A minibinder against ferrous iron transport protein A

The binder covers a patch of ferrous iron transport protein A, from Bacillota, where several short stretches of strand meet loops and both ends of the target chain. The patch mixes nonpolar side chains with exposed backbone and a few positive charges. All structures here are computed, and every effect on binding is a prediction drawn from a modelled interface, with nothing measured.

The target sequence: MKEKMPLSELPVGLWGRVVSLQKGDVSGYRLLDLGLVPGTAVQAVHRSPVGDPTAYHIRGALIALRREEAGRVLVKPLA

The starting binder, 86 residues long: SELEKELEDELEEIMKALEEAKKMGIYDKVMEEAKKMMAPGAFKEFEKDPEKYLKEVLKVHLKYGIRSKLFKKLAKELRKVVKENQ

Predicted structure:
């Protein structure tokens, strides 16, 4: 049983709790500024018609993240 | 497994409620109730192809060994709408 998954793989409608951020250059700082820190609950809200980017609900804001960006965020999916 | 059977039973219960709603002419009513329980983008995917969406969600819950609050709520509330309109 896996304990965590990339946020980019979280189906629309599901919640995940941030476990860690995989190291990245500039996008790492952006993700932290958006509130994607360990312990934060994030919801995948909707996906564009071509499947990228996906809008996520983060601390009361809707933030669009491309698959590569979201893939650097590891979450534990919630019930 | 117990979890797998639980999730599969909930998915089947949701699909059964949708099929019954179609036969009874109340599919729009049932979908309106589902909309209240889902994020807008999730509802959009669910409305387009309910079984496909639910199977995608089921795969994650099975892979990570977790129950689904969404499945439980959908199964309960959609069956309630069908029952109330019989």
């Amino acid at each position: 049983m896996k304990e965590k998954m990339p946020l980019s793989e979280l189906p629309v409608g599901l919640w995940g709790r941030v476990v860690s951020l995989q190291k990245g250059d500039v996008s790492g700082y952006r993700l932290l500024d958006l509130g994607l820190v360990p312990g934060t609950a994030v919801q995948a809200v909707h996906r564009s018609p071509v499947g990228d980017p996906t809008a996520y609900h983060i601390r009361g804001a809707l933030i669009a993240l491309r698959r590569e960006e979201a893939g650097r965020v590891l979450v534990k999916p919630l019930a | 497994s117990e979890l797998e059977k639980e999730l599969e039973d909930e998915l089947e219960e949701i699909m059964k409620a949708l099929e019954e709603a179609k036969k009874m002419g109340i599919y729009d009513k049932v979908m309106e109730e589902a909309k209240k329980m889902m994020a807008p983008g999730a509802f959009k995917e669910f409305e387009k192809d309910p079984e496909k969406y639910l199977k995608e969600v089921l795969k994650v819950h099975l892979k990570y060994g977790i129950r689904s609050k969404l499945f439980k709520k959908l199964a309960k509330e959609l069956r309630k709408v069908v029952k109330e309109n019989q």

Binder helix 3 lies against target V12 and V45, while helix 4 runs across P11, L14, P77 and the target's first few residues. Each mutant is compared with the parent, the best design so far.

We begin with V57H and V60I in helix 4, for which predicted binding goes down. In the parent, V57 rests on target L14, and V60 on P11, L14 and P77. The mutant has no reliable modelled placement. A polar ring or an extra carbon may fit this nonpolar patch poorly, but the two effects cannot be separated.

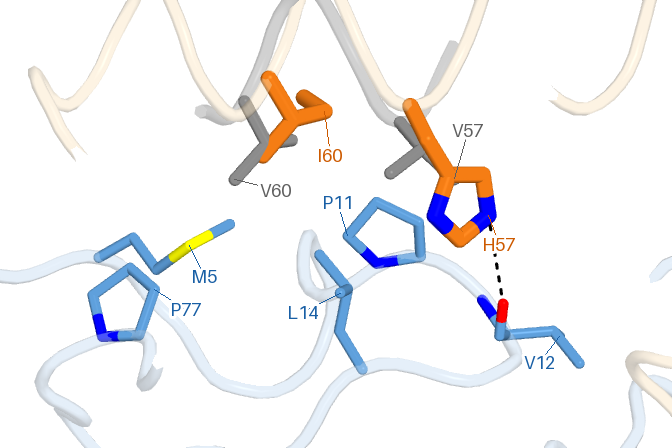
V60I and V57H near target P11, L14 and P77, with old side chains gray, new ones orange and target residues blue. The close-ups each come from a single predicted structure, whose polar contacts are dashed; a bond that most other predictions lack is treated as absent in the text.

There is reason to expect that E56R, V60I and Y64R together make binding much weaker. Binder E56 only grazes target P11, but Y64 lies against K2, K4, M5 and P77. An arginine there might be repelled by the lysines, although without a dependable pose that remains a guess.

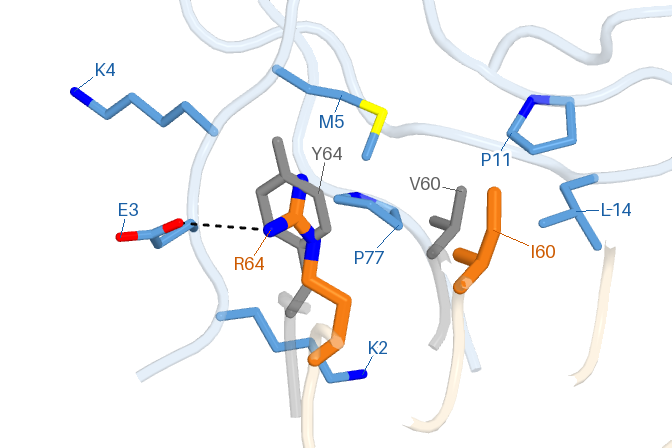
Y64R and V60I with target K2, K4, M5, L14 and P77.

The binder carrying A42H, E45W and V60W is predicted to fall far short of the parent. A42 and E45, in helix 3, both touch target V12. All three replacements add bulky rings, and crowding could be why no clear complex emerges.

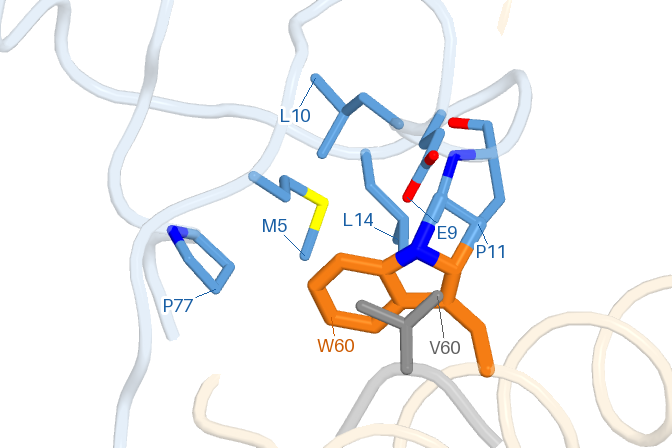
V60W among target M5, P11, L14 and P77.

If G41I is introduced, the target is expected to find the binder a looser partner. G41, in helix 3, makes a backbone hydrogen bond to target V45, whereas isoleucine leans on G13 and V45 and the binder shifts. A42 trades target V12 for G13, V57 gains P11, and V60 gains M5 but leaves L14 and P77. The new side chain seems to push the binder off its seat.

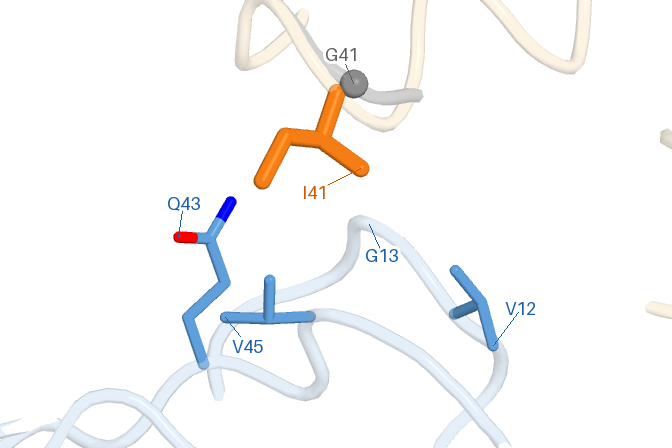
G41I by target G13 and V45, with the old binder laid onto the new pose.

For A39V with E56A, predicted binding goes up. In a binder loop, A39 brushes target Q43 and V45, and valine extends this light touch to G13 and A44. Position 56 still just grazes P11. Elsewhere, binder E45 gains a salt bridge to target R47 and V60 reaches M5, while the G41 hydrogen bond disappears. Better seating may explain the gain, though neither mutation can claim it alone. This mutant becomes the parent.

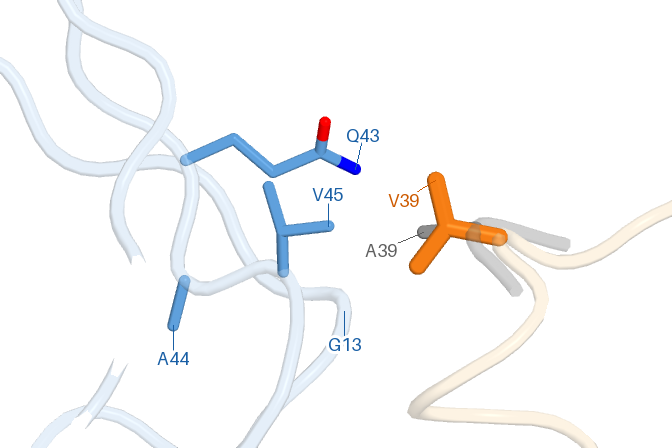
A39V beside target G13, Q43, A44 and V45.

We can expect E51K, A56E and Y64H, all in helix 4, to strengthen binding. Position 51 has no lasting target contact either way, and the restored E56 now settles against target P11. H64 keeps the tyrosine's contacts with K4, M5 and P77 but gives up K2, E3 and a hydrogen bond to the K4 backbone. The contacts alone do not explain the gain. All three mutations are carried forward.

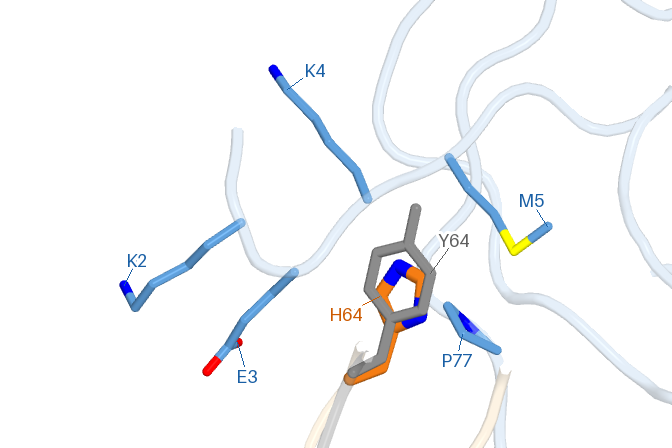
Y64H next to target K2, E3, K4, M5 and P77.

With V57A, the binder is predicted to do far worse than the parent. Alanine lacks the two methyl groups that valine offers target L14, and the model no longer places the binder with confidence. This small hydrophobic contact appears to matter a great deal.

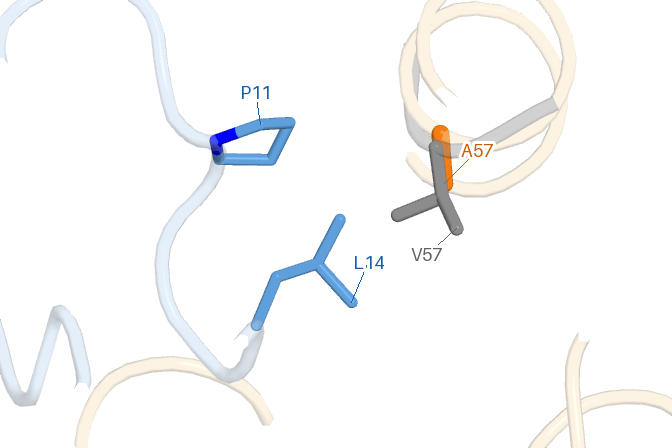
V57A near target P11 and L14, laid onto the parent's pose.

Introducing V39N should, by prediction, make the binder a much looser partner. In this parent, V39 sits against target V45. Asparagine is similar in size but polar, and the pose becomes uncertain, perhaps because an amide pays to shed its water against a nonpolar neighbor.

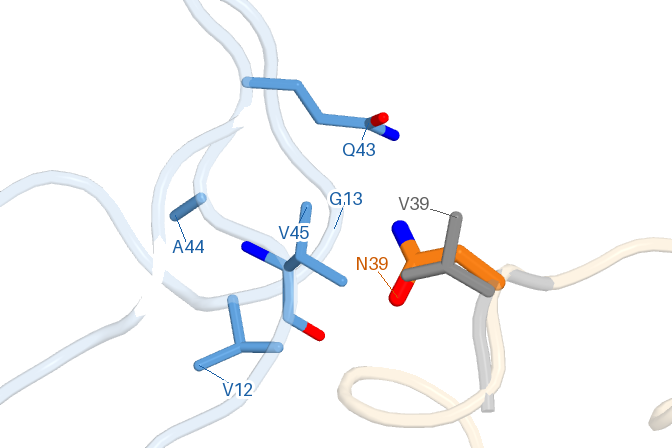
V39N near target G13, Q43 and V45, laid onto the parent's pose.

For V60L, computed binding drops sharply. V60 nestles among target M5, P11, L14 and P77, and leucine yields no trustworthy complex. Leucine is also hydrophobic, but it is longer and branches farther from the backbone. The site probably selects for size and shape, which also fits the earlier mutants with isoleucine and tryptophan.

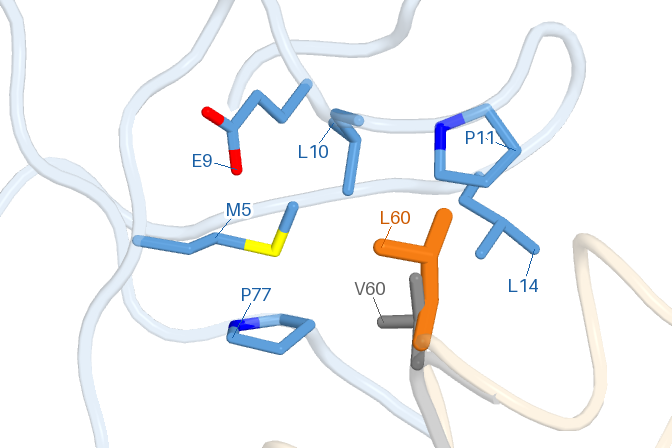
V60L among target M5, P11, L14 and P77, laid onto the parent's pose.

A42G, Y53F and I66V together are expected to weaken binding greatly. Each removes something the parent uses: the methyl against target V12, the hydroxyl that can hydrogen bond to the V12 backbone, and part of the loop side chain lying on P77 and L78. The placement is unresolved, and so is each mutation's share of the loss.

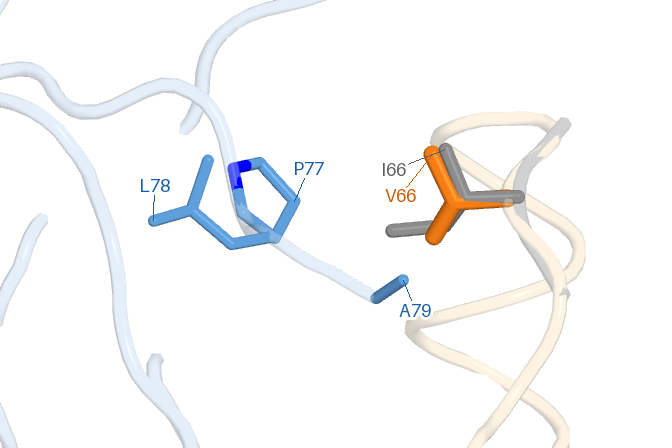
I66V by target P77, L78 and A79, laid onto the parent's pose.

The binder carrying H64F is predicted to trail the parent by a wide margin. H64 lies on target K4, M5 and P77. Phenylalanine keeps a flat ring but is larger and has no polar atoms, and it gives no convincing pose. Aromatic character alone seems insufficient here.

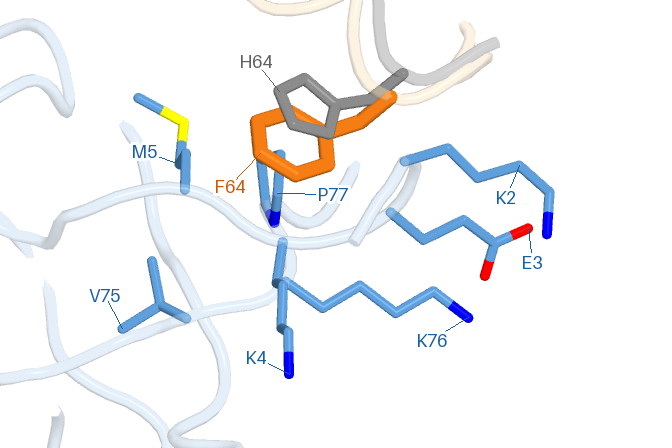
H64F near target K4, M5 and P77, laid onto the parent's pose.

Given A42V and I66L, the target is expected to hold the binder far more loosely. Valine adds bulk where A42 meets target V12, and leucine moves the branch of the side chain covering P77 and L78. With no firm pose, we can only suspect that one or both sites demand a close fit.

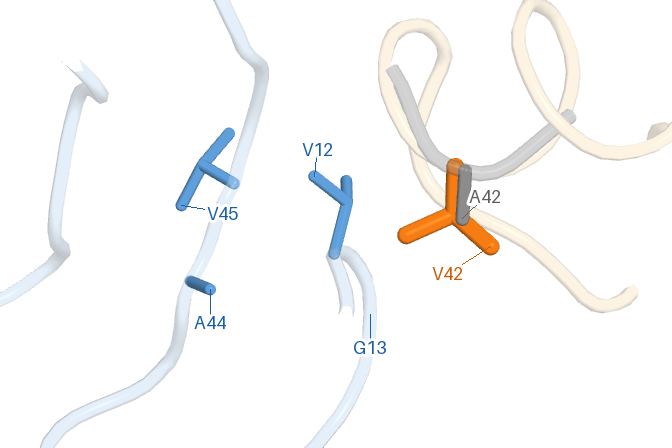
A42V near target V12, G13 and V45, laid onto the parent's pose.

For K63S, predicted binding goes up. K63, in helix 4, makes only glancing contact with target K2, a like charge. With serine, the backbones of the two residues form a hydrogen bond. Removing a long, positive side chain plausibly lets the chains approach. This mutant is the new parent.

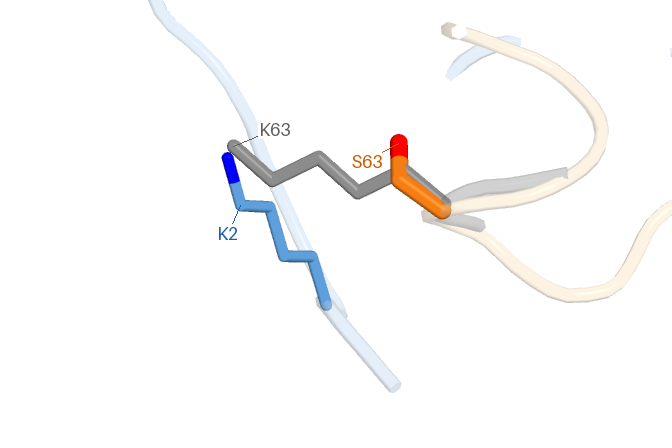
K63S beside target K2.

There is reason to expect much weaker binding from Y53F, E56Q and R67M. Phenylalanine cannot keep the hydrogen bond to the target V12 backbone, glutamine removes a charge beside P11, and methionine replaces a loop arginine that scarcely reaches A79. No reliable complex results. Y53F appears in a second large loss, which casts suspicion on the missing hydroxyl without isolating it.

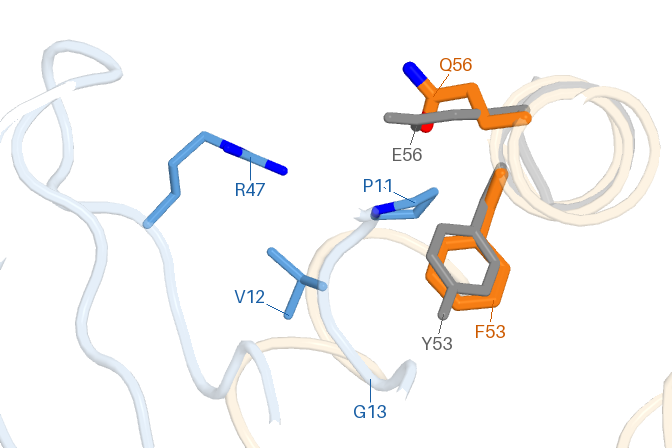
Y53F and E56Q near target P11, V12 and R47, laid onto the parent's pose.

Carrying V39P, E56K and L70I, the binder is predicted to rank far below the parent. Proline constrains the loop that meets target V45, and lysine reverses the charge beside P11. L70, in helix 5, has no regular contact with the target. The pose is in doubt, and the cause cannot be assigned.

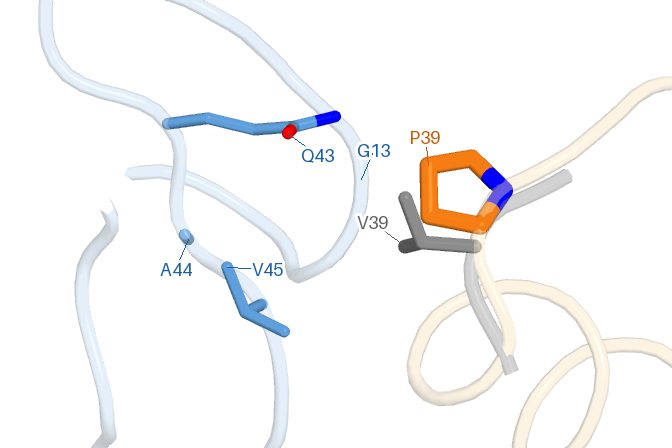
V39P near target G13, Q43 and V45, laid onto the parent's pose.

If H64Y is introduced, the modelled binder becomes a much looser partner. Histidine here touches target K2, K4, M5 and P77. Tyrosine keeps all of these and adds E3 and a hydrogen bond to the K4 backbone, but binder E45 loses its salt bridge to target R47. The larger ring may disturb the seating of the whole binder, so richer local contact need not mean a better interface.

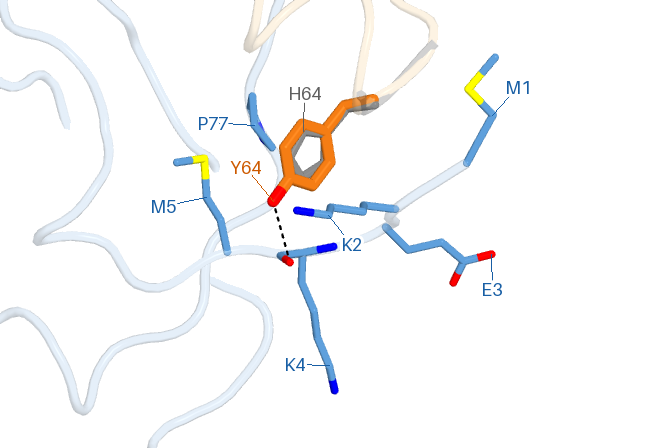
H64Y against target K2, E3, K4, M5 and P77.

For H61F, predicted binding falls steeply. H61, in helix 4, rests on A79, the target's last residue. Phenylalanine leaves the placement uncertain. A smaller, polar ring may suit this chain end better, though the one contact says little about why.

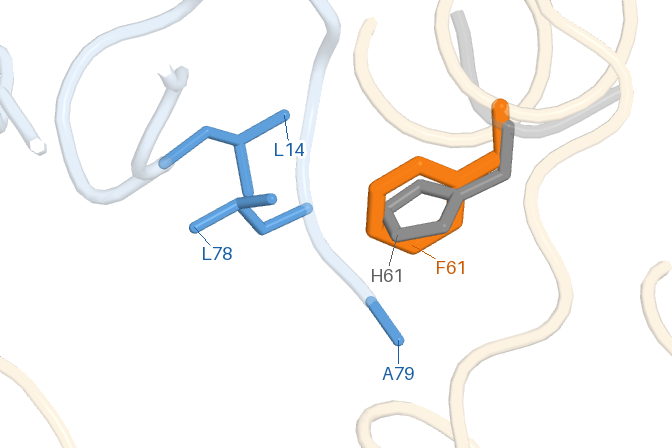
H61F near target L14, L78 and A79, laid onto the parent's pose.

V57M with H64N is expected to make binding far weaker. Methionine puts a long, flexible chain where valine meets target L14, and asparagine removes the ring lying across K2, K4, M5 and P77. Either could account for the lack of a settled pose.

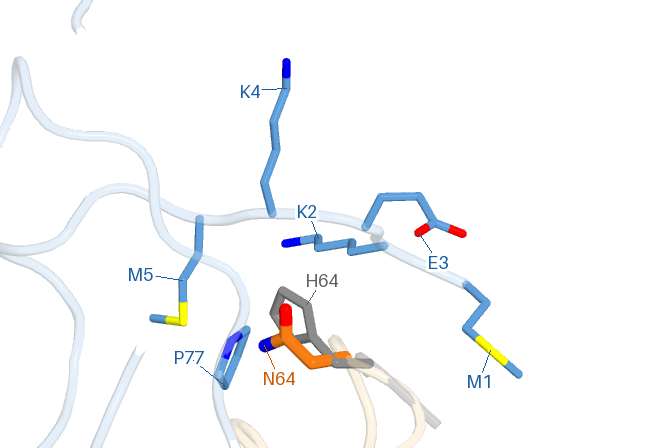
H64N near target K2, K4, M5 and P77, laid onto the parent's pose.

The binder carrying V60F, S63D and I66V is predicted to perform far worse than the parent. Phenylalanine enlarges the residue among target M5, P11, L14 and P77, aspartate adds a charge beside K2, and valine shortens the cover over P77 and L78. No credible complex appears. Crowding at position 60 would agree with V60L, but the other mutations may contribute.

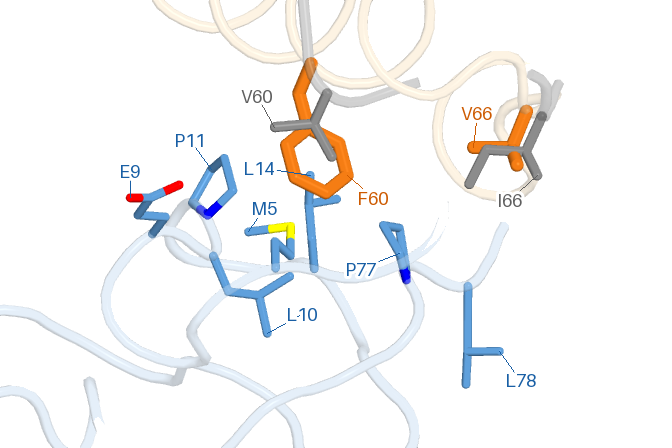
V60F and I66V with target M5, P11, L14, P77 and L78.

The best design is therefore the K63S mutant, which differs from the start by A39V, E51K, K63S and Y64H. Its modelled interface is confident, and its predicted binding is far better than that of the starting design.

The final sequence: SELEKELEDELEEIMKALEEAKKMGIYDKVMEEAKKMMVPGAFKEFEKDPKKYLKEVLKVHLSHGIRSKLFKKLAKELRKVVKENQ

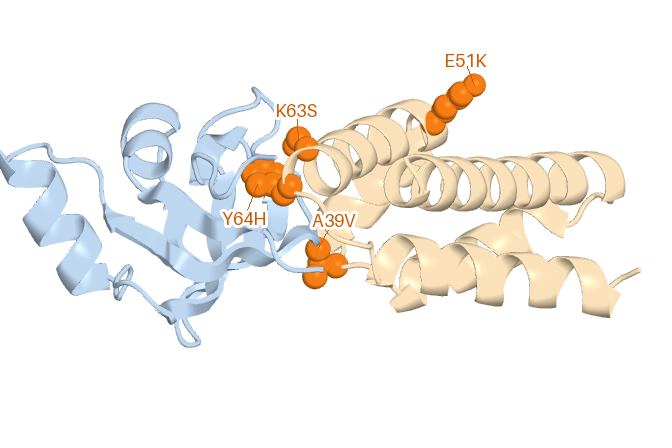
The final complex, with the target pale blue, the binder pale orange and side chains that differ from the start as orange spheres.

The predictions favor compact nonpolar side chains at the center of this interface: binder V60 among target M5, P11, L14 and P77, V57 on L14, and V39 on V45. At the edge they favor histidine at 61 and 64, and a small, uncharged serine at 63 beside target K2. A42 and Y53 at target V12, E45 paired with R47, and I66 on P77 and L78 also belong to the preferred interface, though none was changed alone. They argue against enlarging position 60, shrinking 57, putting a polar amide at 39 or a bulky side chain at 41, and replacing either histidine with a larger aromatic ring.